Single-residue variants of a minibinder against bis(5'-nucleosyl)-tetraphosphatase

The target was bis(5'-nucleosyl)-tetraphosphatase [asymmetrical].

Target sequence: MVFEKACGAVIYREEKAKVLYLLLMHKEGHWDFPKGHVEHGEGEMETARREILEETGIRDVEFAPGFRRIINYAHMRDEVRVQKQVVFFLGKTKSSKVKLSKEHKKMRWVNLKDALATLTYENAKNVLRAADARLAKDRVERG

Starting binder sequence: QPFDPLAVLAKFLQQMKEVGYSPGFLRAFDRAMRREIAKTTFDPDDPKEGMQKMYELAMAVFASGAVDDDAGNQ

Computed backbone of the complex, before any changes:
């Protein structure tokens, strides 16, 4: 059994008052948010920014204060049980252009409904629902 | 060597620390694992079964809501 930790973010942009979420398709075929493993004693946000830049080319991410969601899950890799924690932040970008790394095949900017339909894992869908609820709360409080 | 579940737990915690798990998560995981170990029978002369039980406990504790996140800022 081994333990792993990754950090990433639900990335969104606004287009004429519509929220679009960034999804990436890994070369293995699953759809998820940008994320990757913690390196060299990095903090969680530092890891998320580095992985977003590496996987998408996006630099201008502004993280929503206090939004932090954890997914804990297990999978098998080469006959070894892996216990993995992923920490997700919520990040706004003004960028629409994405430069994919070699680890990903496709990207999509999609609304909430299509994002929920596209995401592979139920835990990621729950993170997305929390992100969308936070954005709705922020709009009300500003109003 | 007799099977020692607390020595295994220490190795789990060290691995988690090395890959960047927060101190608060480590404390909560340690606390929850010790509760489960105390309720579990281990044969000190069967390390294979002991390790399997430790994996099952770790998976259950890791996936459960019993492990608190010290960030407390959601």
């Amino acid at each position: 059994m081994v333990f792993e930790k990754a950090c990433g973010a639900v990335i969104y942009r606004e287009e004429k008052a519509k929220v679009l979420y960034l999804l990436l398709m890994h070369k293995e075929g699953h759809w998820d948010f940008p994320k990757g493993h913690v390196e060299h004693g990095e903090g969680e946000m530092e890891t998320a920014r580095r992985e977003i830049l590496e996987e998408t080319g996006i630099r201008d991410v502004e993280f929503a204060p206090g939004f932090r969601r954890i997914i804990n899950y297990a999978h098998m890799r080469d006959e070894v049980r892996v216990q993995k924690q992923v920490v997700f932040f919520l990040g706004k970008t003004k960028s629409s252009k994405v430069k994919l790394s070699k680890e990903h095949k496709k990207m999509r900017w999609v609304n909430l409904k299509d994002a929920l339909a596209t995401l592979t894992y139920e835990n990621a869908k729950n993170v997305l629902r929390a992100a969308d609820a936070r954005l709705a709360k922020d709009r009300v409080e500003r109003g | 060597q007799p099977f020692d579940p607390l020595a295994v737990l220490a190795k789990f915690l060290q691995q988690m620390k090395e890959v960047g798990y927060s101190p608060g998560f480590l404390r909560a995981f340690d606390r929850a694992m010790r509760r489960e170990i105390a309720k579990t029978t281990f044969d000190p002369d069967d390390p294979k079964e002991g390790m399997q039980k430790m994996y099952e406990l770790a998976m259950a504790v890791f996936a459960s809501g019993a492990v608190d996140d010290d960030a407390g800022n959601q």

All structures and outcomes below were computed, and none rests on a measured affinity.

The first mutant carried Y55→E in binder helix 3, where the tyrosine had rested against target M1. Computed binding went up, and this mutant became the baseline. The glutamate stayed against M1, hydrogen-bonded to its backbone and formed a salt bridge with target R81, so charge pairing probably contributed. Binder Q15 and F29 also picked up contacts with target F3.

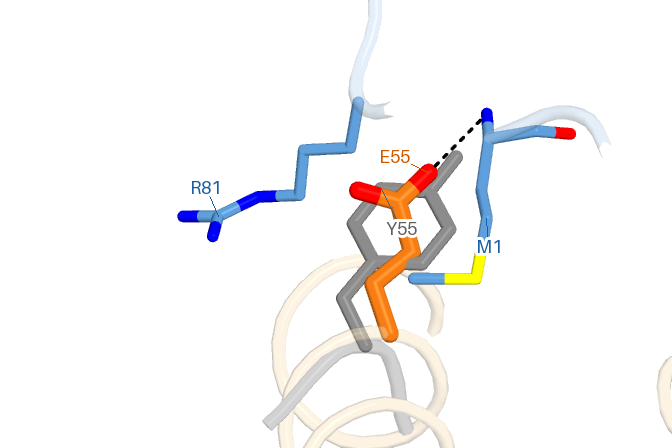
Y55→E beside target M1 and R81, with the old side chain in gray, the new one in orange and target residues in blue. Throughout, dashed lines are the polar contacts of just the one model drawn; some don't hold up in repeat predictions, and the text doesn't count them.

In helix 1, V19→F replaced a valine that lay against target E4. The modelled interaction got weaker, and valine was retained. The phenylalanine reached target F3 as well as E4, but its ring may have been too bulky to sit comfortably there.

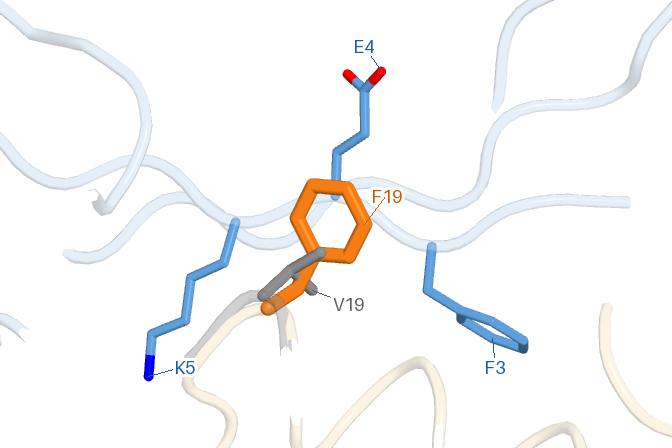
V19→F with target F3, E4 and K5.

F29→Y added a hydroxyl to a helix 2 ring that touched target F3. The mutant scored about level with the baseline and was not kept. The tyrosine only grazed target F3 and Q83, and contacts gained and lost elsewhere may have balanced out.

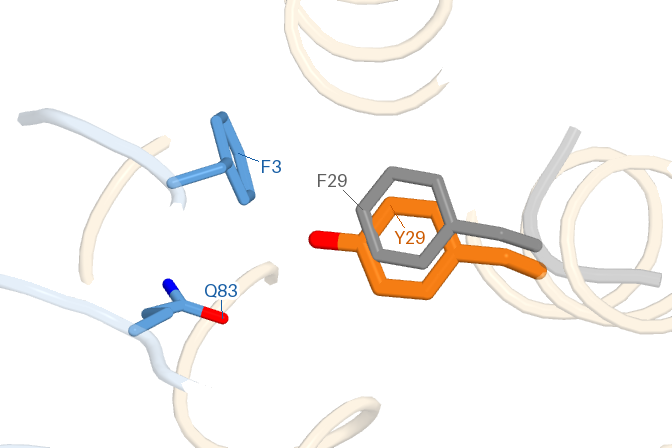
F29→Y with target F3 and Q83.

F29→E put an acid in place of the same ring beside target F3. Computed binding hardly moved, and the baseline stood. The glutamate found no lasting partner on the target, which suggested that the ring had contributed little.

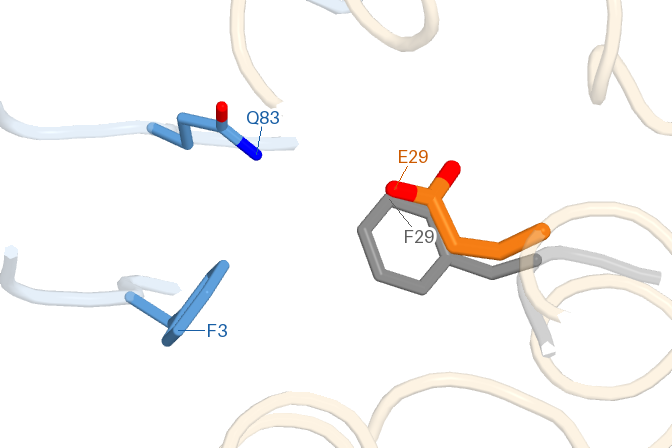
F29→E with target F3 and Q83.

The swap M59→V shortened a helix 3 side chain that had lain against target M1 and R81. This mutant was superior by the score and became the baseline. The valine only brushed target M1, A74, R81 and Q83, while binder V19 gained contact with target F3. A compact residue may have let the helix settle better, although the contacts gave no clear explanation.

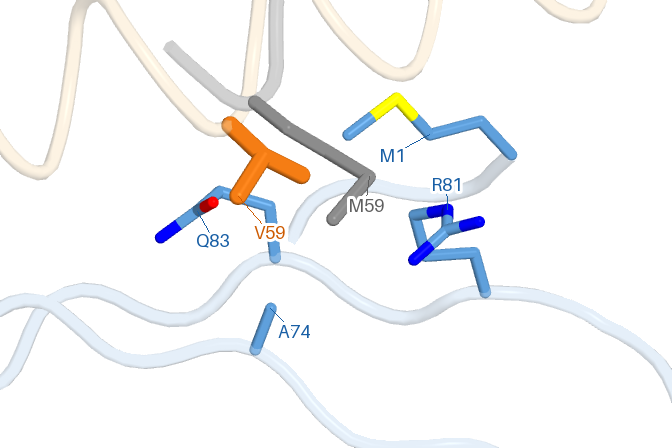
M59→V among target M1, A74, R81 and Q83.

Y21→Q altered a binder loop tyrosine that contacted target E4, K5 and Q85 and hydrogen-bonded to the backbones of E4 and Q85. The modelled interaction was about as strong as before, and the swap was set aside. The glutamine lay against K5 and hydrogen-bonded to Q85, apparently enough to stand in for the ring.

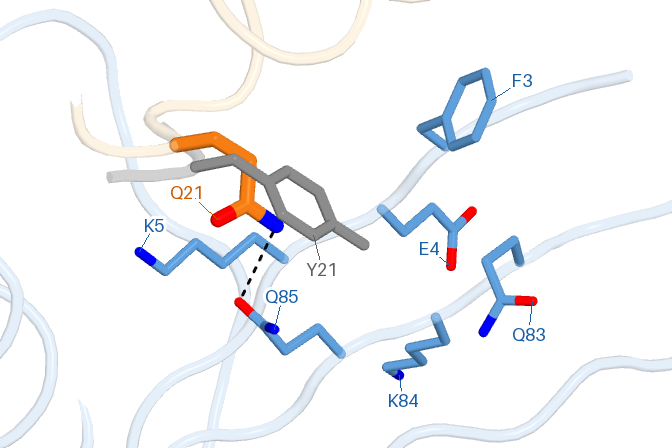
Y21→Q near target E4, K5 and Q85.

V19→Y replaced the helix 1 valine, which by then touched both target F3 and E4. Computed binding went down sharply, so valine stayed. The tyrosine met both residues and also target K5. As with phenylalanine, wider contact came with a poorer result, pointing to a site with little room for an aromatic ring.

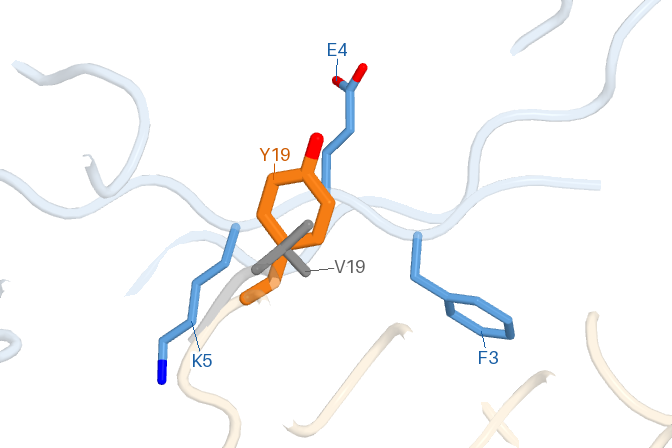
V19→Y with target F3, E4 and K5.

Y21→W enlarged the loop residue that sat among target E4, K5 and Q85. The mutant was far inferior by the score and was dropped. Tryptophan spread onto target F3, Q83 and K84 and kept the hydrogen bond to the E4 backbone, but lost the one to Q85. The salt bridge from binder E55 to target R81 also disappeared, so the larger ring may have displaced the binder.

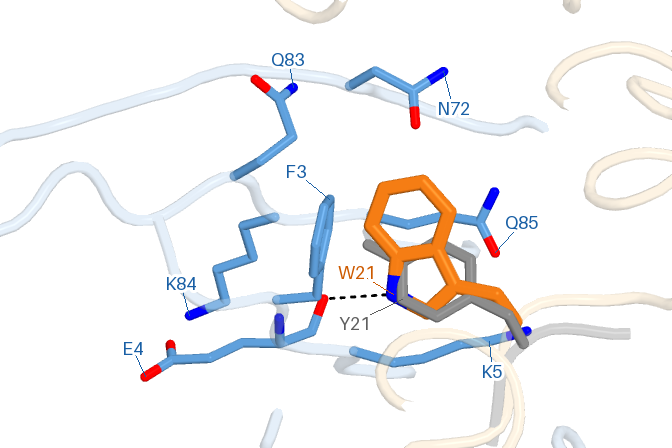
Y21→W with target F3, E4, K5, N72, Q83, K84 and Q85.

In the binder's C-terminal tail, D69→M removed an aspartate in marginal contact with target R68 and I70. Computed binding was essentially unchanged, and the baseline was kept. The methionine made no persistent contact, consistent with a position that mattered little.

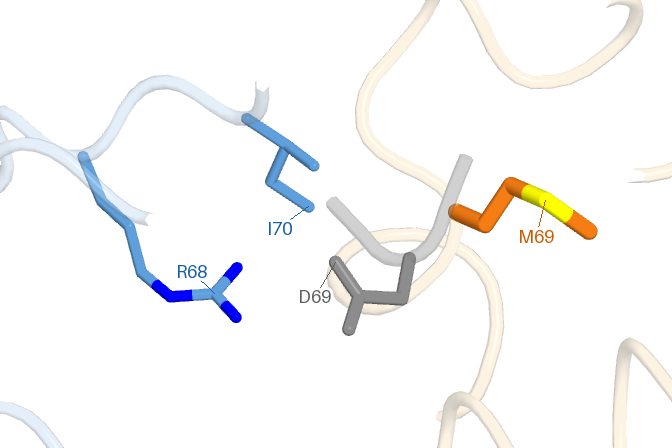
D69→M near target R68 and I70.

A58→G deleted a methyl group in helix 3 that had pressed on target M1. The modelled interaction got much weaker, and alanine was retained. The glycine made a backbone hydrogen bond to target Q83 but no longer touched M1. The lost nonpolar contact and glycine's tendency to loosen helices were both plausible causes.

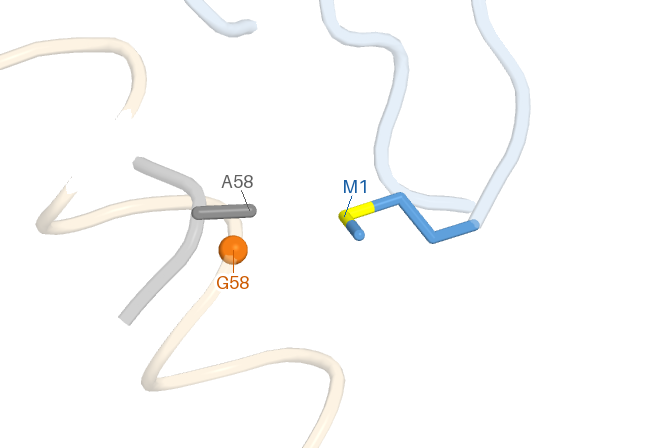
A58→G beside target M1.

Q74→N shortened the binder's C-terminal residue, which had no stable contact with the target. The two designs were comparable by the score, and the swap was not adopted. The asparagine was equally unengaged, the likely reason that it made no difference.

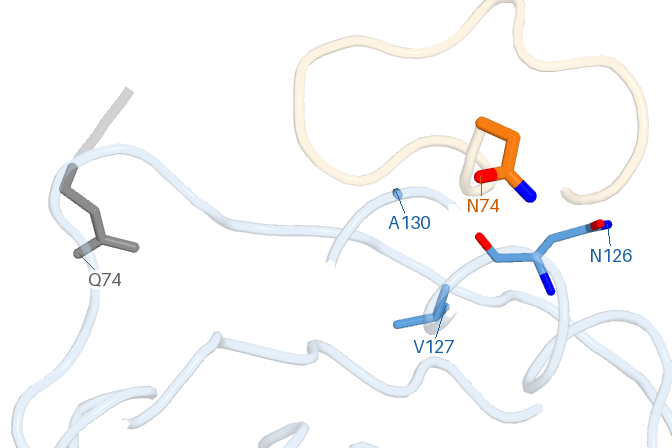
Q74→N, with the old binder laid onto the new pose and target N126, V127 and A130 drawn.

E55→V replaced the glutamate that touched target M1, hydrogen-bonded to its backbone and paired with target R81. Computed binding went down steeply, and glutamate stayed. The valine still touched M1 but could form neither polar interaction. Since tyrosine and valine both contacted M1 and both ranked below glutamate, the carboxylate appeared to be what mattered here.

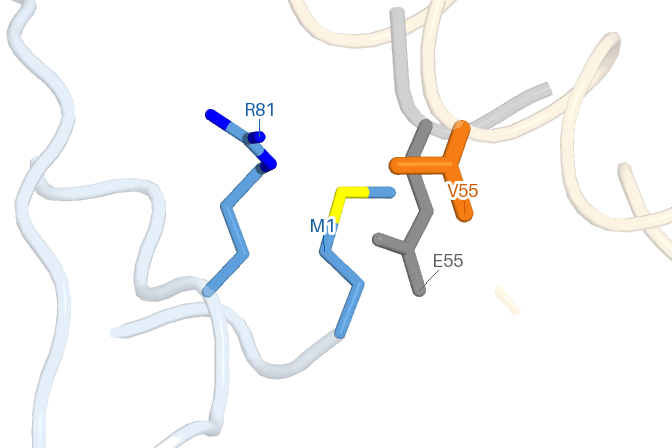
E55→V with target M1 and R81.

F62→T removed a helix 3 ring that lay across target F3, N72 and Q83. The modelled interaction held roughly steady, leaving the baseline in place. Threonine lost F3 but kept the other two contacts and hydrogen-bonded to Q83, which may have offset the smaller nonpolar surface.

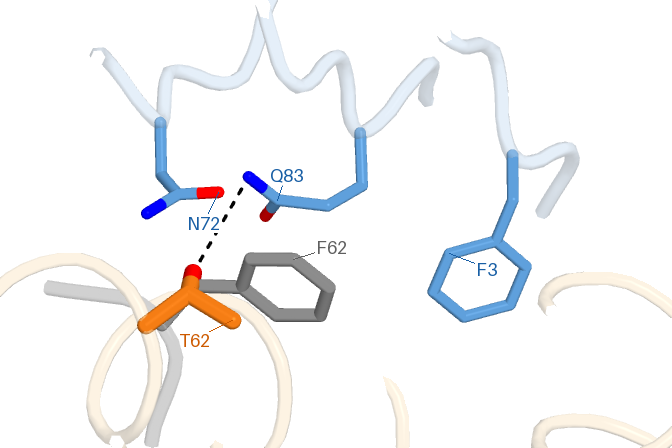
F62→T with target F3, N72 and Q83.

In helix 2, F25→Q replaced a phenylalanine that only skimmed target Q85. Computed binding went up markedly, and the mutant became the baseline. The glutamine hydrogen-bonded to target K5 and Q85, polar partners that probably suited an amide better than a hydrocarbon ring. Binder G20 lost its backbone hydrogen bond to K5, while binder Q15 regained its bond to the backbone of target F3.

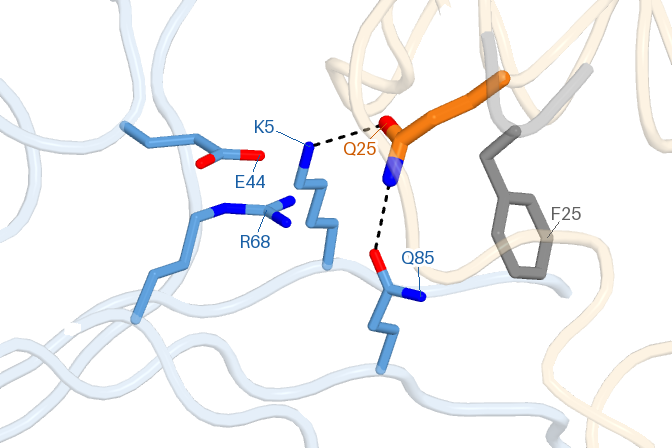
F25→Q with target K5, E44, R68 and Q85.

V67→D changed a binder tail residue whose backbone hydrogen-bonded to target Q85. By the score this mutant was inferior, and it was not carried forward. The aspartate also bonded to Q85, but binder Y21 lost its bond to the Q85 backbone and its contact with target E4. The new charge may have disturbed that cluster, at a cost that a new salt bridge from binder D68 to target R68 did not repay.

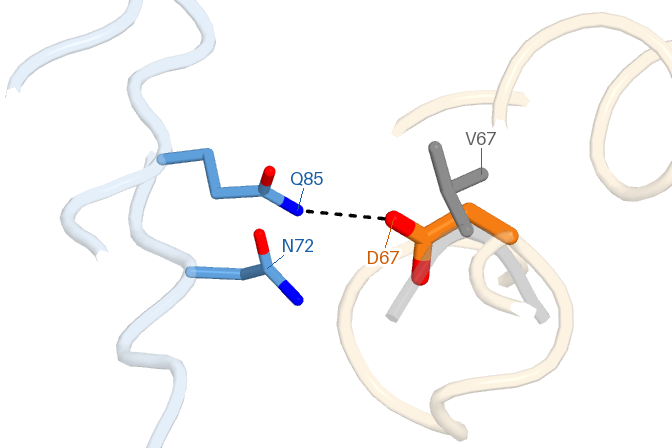
V67→D with target N72 and Q85.

Y21→H put a smaller ring in place of the tyrosine that touched target E4, K5 and Q85. Computed binding stayed about the same, and tyrosine was kept. Histidine rested against K5 and Q85 without the backbone hydrogen bonds. Together with glutamine and tryptophan, this suggested that avoiding extra bulk mattered more here than preserving those bonds.

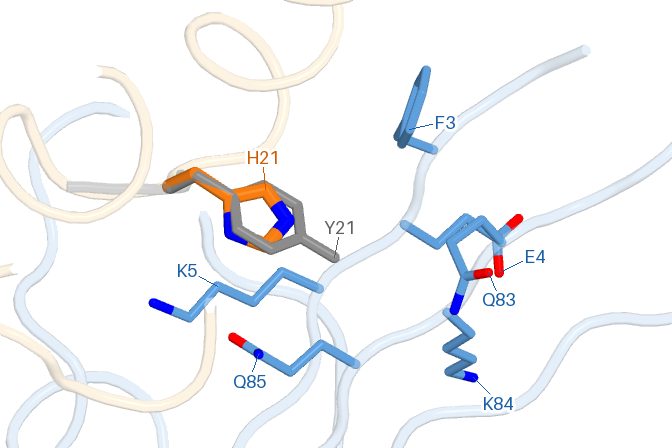
Y21→H near target E4, K5 and Q85.

K11→R exchanged a helix 1 lysine that had no regular partner on the target. The modelled interaction was neither clearly stronger nor weaker, and the baseline remained. Arginine kept the charge and likewise did not engage the target, which probably explained the result.

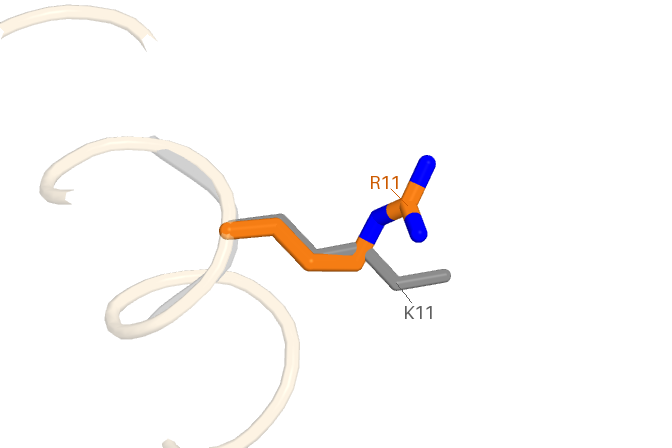
K11→R, with no target residue close enough to be drawn.

The best design overall carried F25→Q + Y55→E + M59→V. It was far superior to the starting binder by the score, and its interface was predicted with confidence.

Final binder sequence: QPFDPLAVLAKFLQQMKEVGYSPGQLRAFDRAMRREIAKTTFDPDDPKEGMQKMEELAVAVFASGAVDDDAGNQ

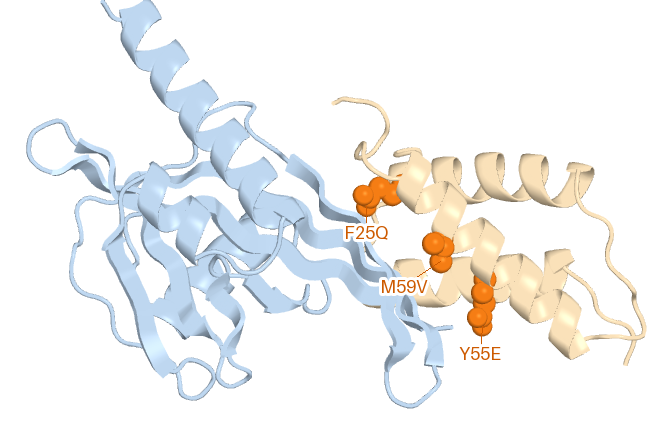
The whole final complex, with the target in pale blue, the binder in pale orange and the side chains that differ from the start as orange spheres.

Overall, the predictions favored a binder that covered target M1 and F3 with nonpolar side chains and supplied polar partners around them. Binder F12, M16, V19, F29, A58 and F62 formed that cover, with Q15 bonding to the adjacent target backbone, although F12, Q15 and M16 were never varied. The clearest polar preferences were glutamate at binder position 55, facing target R81 and the M1 backbone, and glutamine at 25, facing target K5 and Q85. Compact nonpolar residues were preferred at binder positions 19, 58 and 59. Positions 21 and 62 accepted smaller polar residues, and the swaps tried at 11, 29, 69 and 74 made little difference. The predictions disfavored aromatic rings at 19, tryptophan at 21, loss of the carboxylate at 55, glycine at 58 and aspartate at 67.